Side-chain chemistry of a minibinder for Paramecium phosphoglycerate mutase

The binder covered a mixed surface on its target, phosphoglycerate mutase from Paramecium. Helices supplied nonpolar and aromatic side chains, a strand and its adjoining loop offered backbone hydrogen bonds, and a polar region held arginines and histidines. The binder had 65 residues, with four helices and a short strand.

Target sequence: MLFLIRHGERADDSTNAEKQRIILPFDPHLSLNGEAQAKKTGKYIRNILKLQSIENIILVTSPYLRCVQTIIGIASQLEQQIEIYIAKGLGECFRQDWFEKDILSELHYYNSSQFYEHVFKQYPLLDVPYQEVIQKYPESIQEFFGRFSENYKRMREHFSNKNILVVTHGYGVHAVNMLEKQIISNNADYCSVNVISYQKENADYLLLNSTAHLKKSKL

Starting binder sequence: MTKEELKKEMQEMLLKAFESPEDYTYSFEDLQKEFDATPEEVVEWILDFWEELQRTGSPLGKKLI

All structures and shifts in binding came from computation, not measurement. Each mutant was made from the incumbent, the best design up to that point, and compared with it. Changes were always in the binder, and target residues are marked as such.

1. With p.Glu51Ser and p.Leu64Val, predicted affinity was far lower than for the starting design. Glu51, in the third helix, had formed a salt bridge with target Arg95 and a hydrogen bond to the backbone of target Ile141. Leu64, in the fourth, had rested against target Gly170, Tyr171 and His174. Shorter side chains may have weakened both sites, but the mutant could not be placed reliably on the target.

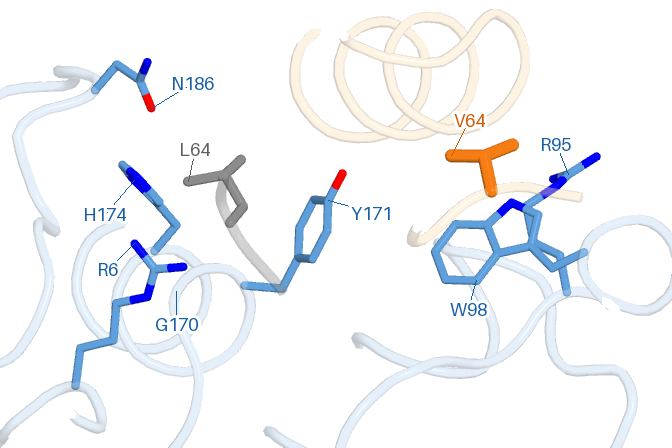
The p.Leu64Val change is overlaid on the incumbent's pose near target Gly170, Tyr171 and His174, with the old side chain gray, the new one orange and target residues blue. These views use one predicted model apiece and draw its polar contacts as dashes; the text follows the consensus of the predictions, so the two can differ.

2. The pair p.Phe18Val and p.Lys62Gln was inferior by the score. In the first helix, Phe18 had lain against target His174, Ser185 and Asn186, whereas valine made only a backbone hydrogen bond to target Asn187. Gln62 gained contacts with target Arg10 and Trp98, which apparently did not make up for the missing ring.

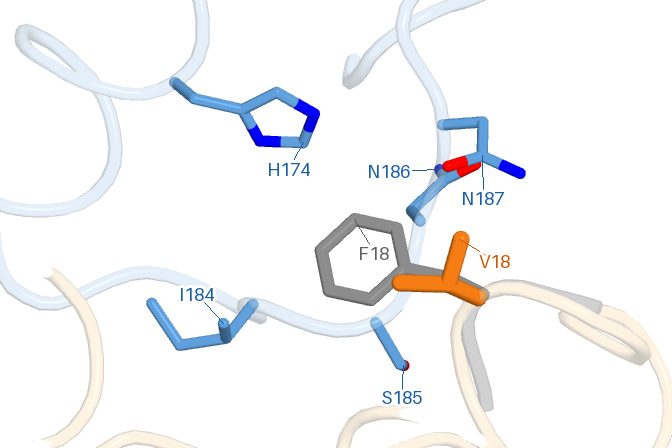
The p.Phe18Val change is shown beside target His174, Ser185, Asn186 and Asn187.

3. Combining p.Phe28Trp with p.Leu64Ala lowered predicted affinity. Trp28, in the second helix, added contacts with target Met178 and Gln182. Ala64 kept its backbone hydrogen bonds to target Gly170 and Tyr171 but no longer packed against that glycine or target His174. The lost leucine bulk was the likelier cause, although neither change was tested alone.

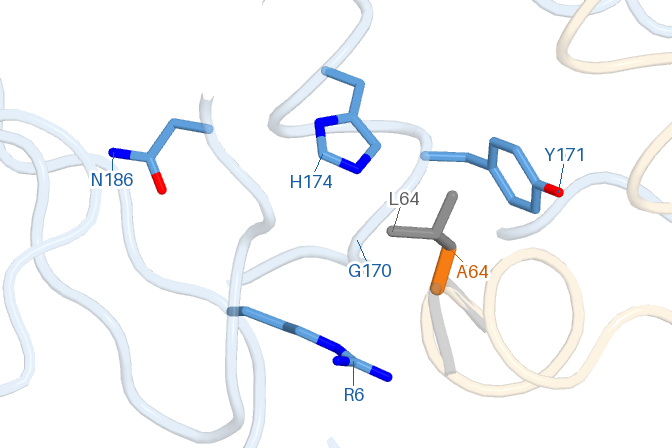
The p.Leu64Ala change is shown with target Gly170, Tyr171 and His174.

4. The mutant carrying p.Leu14Tyr and p.Leu47Lys was far inferior by the score. Leu14 had only grazed target Ile184, while Leu47, in the third helix, had nestled among target Ile141, Gln142, Phe145 and Met178. Burying a lysine charge in this largely nonpolar patch would be costly, though no dependable model of the complex emerged to confirm that reading.

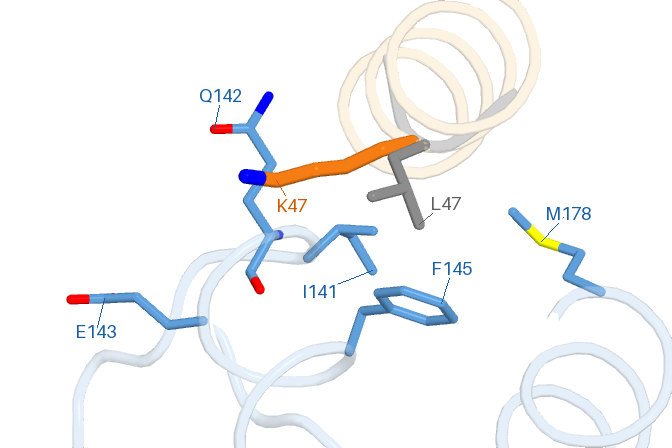
The p.Leu47Lys change is overlaid on the incumbent's pose near target Ile141, Phe145 and Met178.

5. After p.Tyr24His and p.Ser27Tyr, predicted affinity was far higher. The loop residue Tyr24 had made no lasting contact, but His24 lay against target Asn186 and hydrogen-bonded to it through the backbone. In the binder's strand, Tyr27 leaned on target Ile183, Thr25 gained a hydrogen bond to target Ser185, and Tyr26 settled against target Ile184. The whole segment seemed to fit better, despite some packing lost at Phe28 and Leu47. Both changes were carried forward in the new incumbent.

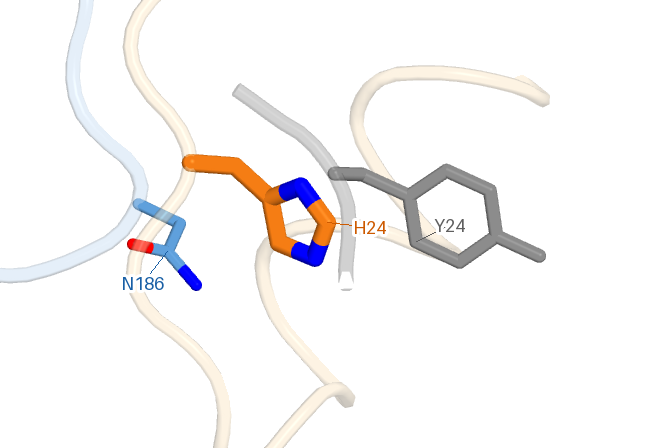
The p.Tyr24His change is shown beside target Asn186, with the earlier binder overlaid on the mutant's pose.

6. Introducing p.Glu22Asn and p.Trp50Lys gave lower predicted affinity. Position 22 kept its backbone hydrogen bond to target Asn186. Trp50, in the third helix, had spanned target Ile141, Tyr171, His174, Met178 and Ile184, of which lysine reached only the first. A flexible, charged chain was probably a poor substitute for a broad ring.

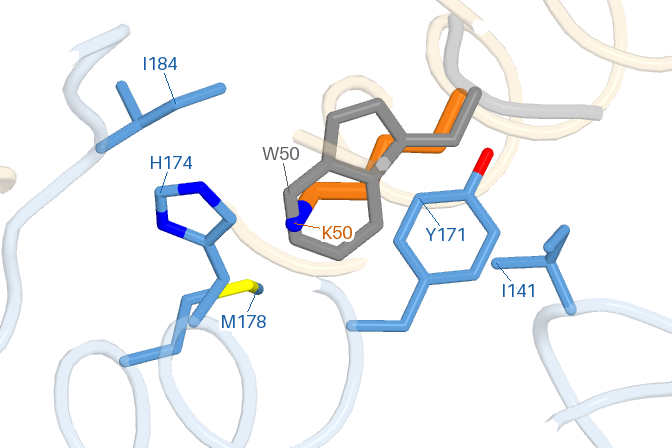
The p.Trp50Lys change is shown among target Ile141, Tyr171, His174, Met178 and Ile184.

7. The changes p.Gln54Lys and p.Arg55Lys left predicted affinity about the same. Lys54 preserved the third helix's packing against target Arg95, Trp98, Ile141 and Tyr171, and traded a hydrogen bond to that tyrosine for one to the backbone of target Cys93. Both lysines also bonded to target Arg95 through their backbones. These rearrangements appeared to balance, and the incumbent stayed.

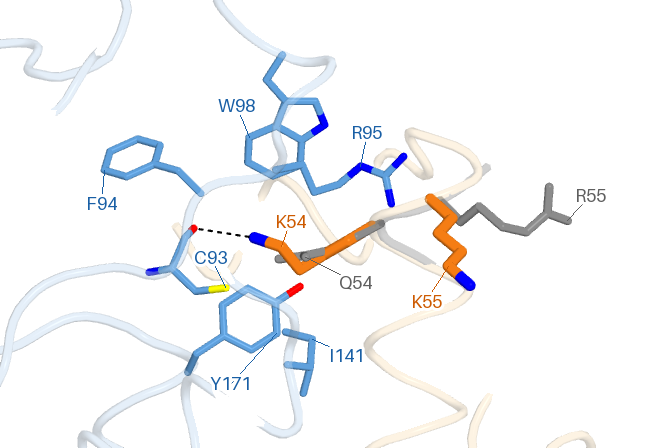
The p.Gln54Lys and p.Arg55Lys changes are shown near target Cys93, Arg95, Trp98 and Tyr171.

8. Pairing p.Arg55Lys with p.Ile65Thr produced a mutant roughly level by the score. Lys55 scarcely reached target Arg95. At the binder's C-terminus, threonine retained isoleucine's backbone hydrogen bonds to target Arg6, His7 and Arg10 and its packing against target Glu92 and Trp98. It added a hydrogen bond to target Arg10 as Lys62 lost one. The similarly branched threonine seemed an adequate stand-in, but neither change was kept.

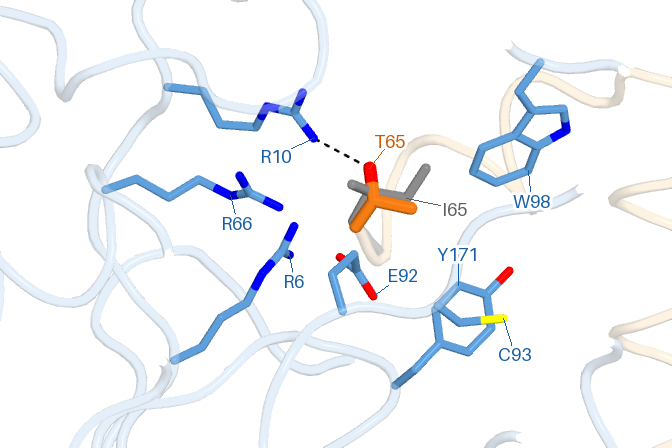
The p.Ile65Thr change is shown with target Arg6, Arg10, Glu92 and Trp98.

9. Predicted affinity was lower with p.Phe18His and p.Ile65Val. His18 hydrogen-bonded to the backbone of target Asn186 but gave up phenylalanine's contacts with target His174 and Ser185. Val65 kept the terminal contacts, although Lys62 lost its bond to target Arg10. As with valine at position 18, reduced packing there was a plausible cause.

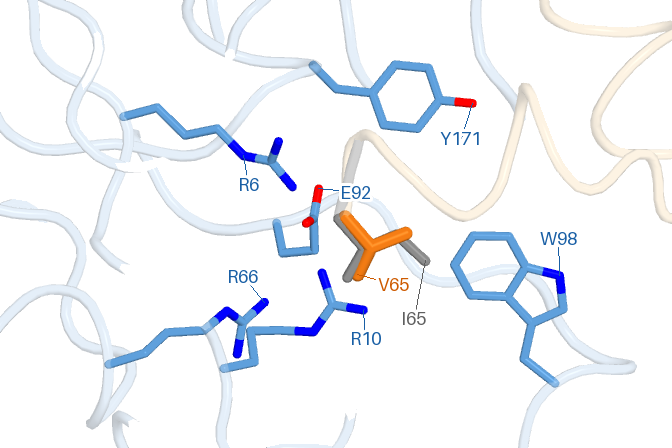
The p.Ile65Val change is shown with target Arg6, Arg10, Glu92 and Trp98.

10. Together, p.Trp50Val and p.Ile65Asp were far inferior by the score. Val50 touched only target Ile141, and Val43 lost contact with target Phe145 and Met178. Asp65 formed salt bridges with target Arg6 and Arg10, but left target Trp98 and brought its negative charge close to target Glu92. Lost packing and charge repulsion may both have outweighed the new salt bridges.

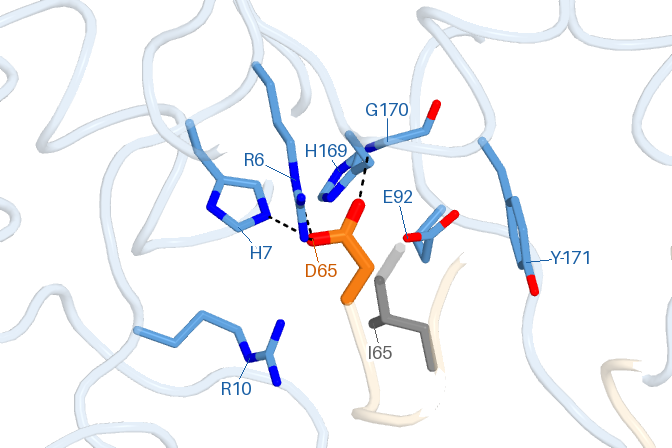
The p.Ile65Asp change is shown among target Arg6, His7, Arg10, Glu92 and His169.

11. For p.Leu31Ala with p.Lys63Glu, predicted affinity was lower. Ala31, in the second helix, lost a marginal contact with target Ile184, Glu63 kept the backbone hydrogen bond to target Arg6, and Phe18 slipped away from target Ser185. These small differences did not clearly explain the result.

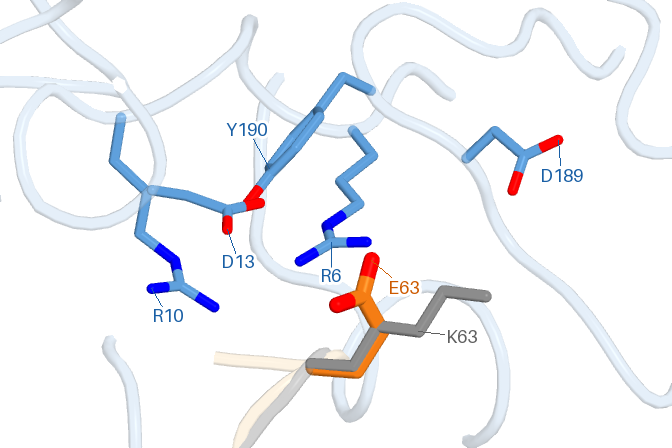
The p.Lys63Glu change is shown near target Arg6, Arg10, Asp13 and Asp189.

12. A mutant with p.Phe28Val and p.Trp50Leu about matched the incumbent by the score. Val28 held the backbone pairing with target Gln182 and still touched target Met178. Leu50 lost most of tryptophan's partners, but kept target Ile141 and reached target Phe145. That alternative nonpolar contact may explain why leucine was tolerated, since lysine and valine had not made it. Neither change was retained.

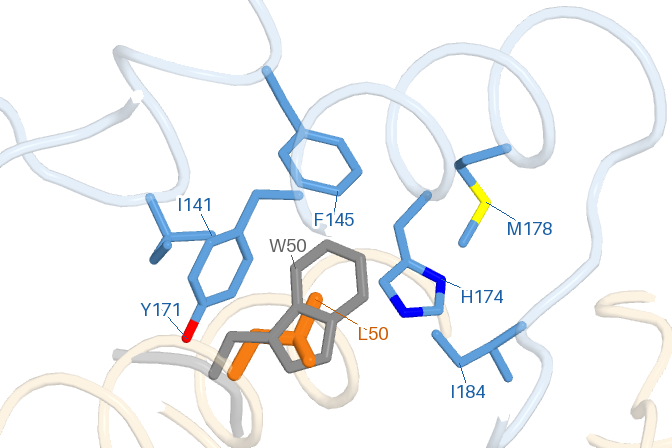
The p.Trp50Leu change is shown among target Ile141, Phe145, Tyr171 and His174.

13. With p.Tyr27Ser and p.Trp50Phe, the mutant was superior by the score. Restoring the original serine left only glancing contact with target Gln182 and Ile183, which suggested that Tyr27 had not been essential to the earlier gain. Phe50 still met target Ile141, Tyr171, His174 and Ile184, while Leu47 regained target Met178. The smaller ring may have let the third helix seat better, even though Glu51 lost its salt bridge to target Arg95. This mutant became the incumbent, with both changes.

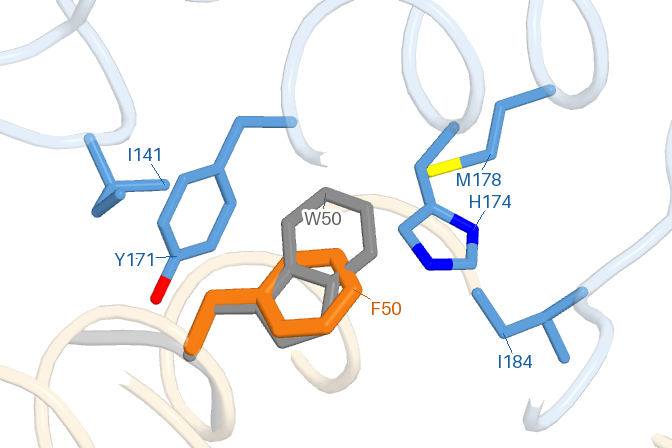
The p.Trp50Phe change is shown among target Ile141, Tyr171, His174, Met178 and Ile184.

14. The combination of p.Phe28Glu and p.Val43Ala had far lower predicted affinity. Phe28 had covered target Met178, Gln182 and Ile183, and Val43, in the third helix, had touched target Phe145. Adding charge at one site and removing bulk at the other probably eroded the nonpolar interface, but the mutant's placement was too uncertain to tell.

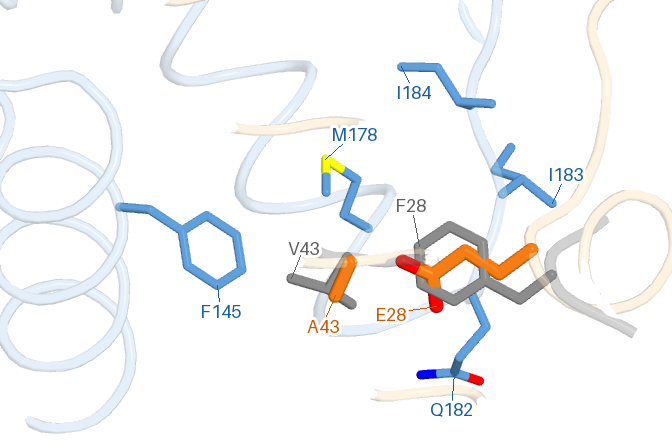
The p.Phe28Glu and p.Val43Ala changes are overlaid on the incumbent's pose near target Phe145, Met178, Gln182 and Ile183.

15. The changes p.Glu44Asn and p.Phe50Val yielded a design far inferior by the score. Position 44 made no stable target contact in either form. Val50 kept target Ile141 and Tyr171 but lost target His174 and Ile184, which also parted from the binder's Phe18 and Leu14, respectively. Valine was probably too short for this site, and the return of the Glu51 salt bridge did not compensate.

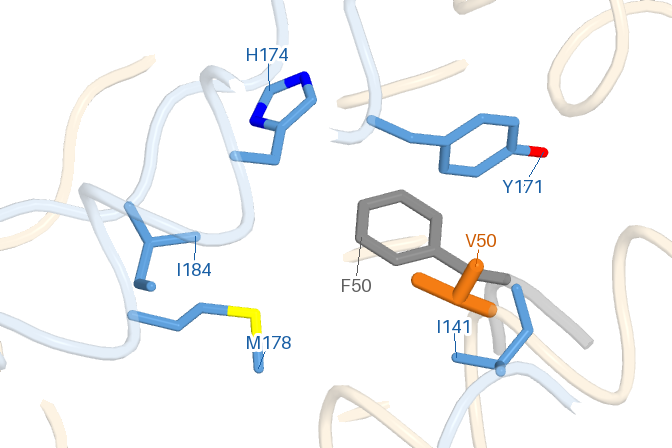
The p.Phe50Val change is shown among target Ile141, Tyr171, His174 and Ile184.

The best design overall was mutant 13. It differed from the start only by p.Tyr24His and p.Trp50Phe, and its predicted affinity was far higher.

Final binder sequence: MTKEELKKEMQEMLLKAFESPEDHTYSFEDLQKEFDATPEEVVEWILDFFEELQRTGSPLGKKLI

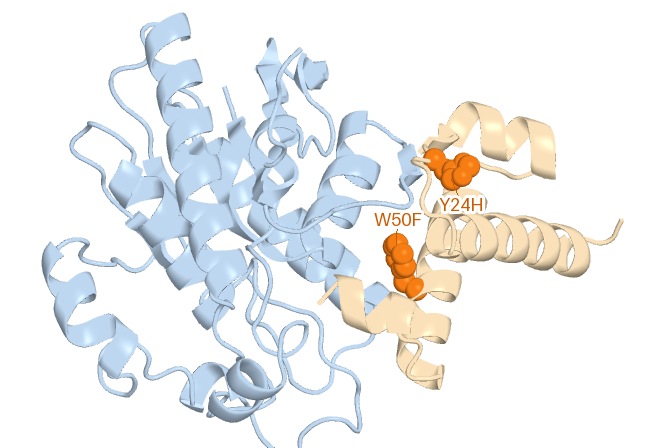
The whole final complex is shown with the target pale blue, the binder pale orange and the side chains that differ from the start as orange spheres.

Because changes came in pairs, the preferences at single positions remained inferences. The predictions favored a nonpolar face on the third helix, made of Val43, Ile46, Leu47 and Phe50, against the target patch around Ile141, Phe145 and Met178. At position 50, phenylalanine appeared best, tryptophan and leucine workable, and valine and lysine poor. Around this core, the favored designs kept Phe18 and Leu64 against target His174, and position 28 accepted phenylalanine or valine.

The predictions also favored backbone pairing of the binder's His24, Tyr26 and Phe28 with target Asn186, Ile184 and Gln182. At the C-terminus, isoleucine or threonine served, with the backbone bonded to target Arg6, His7 and Arg10. Designs fared worse when they shortened Phe18 or Leu64, or put charged side chains at positions 28, 47, 50 or 65, and added salt bridges did not rescue those that had lost nonpolar packing.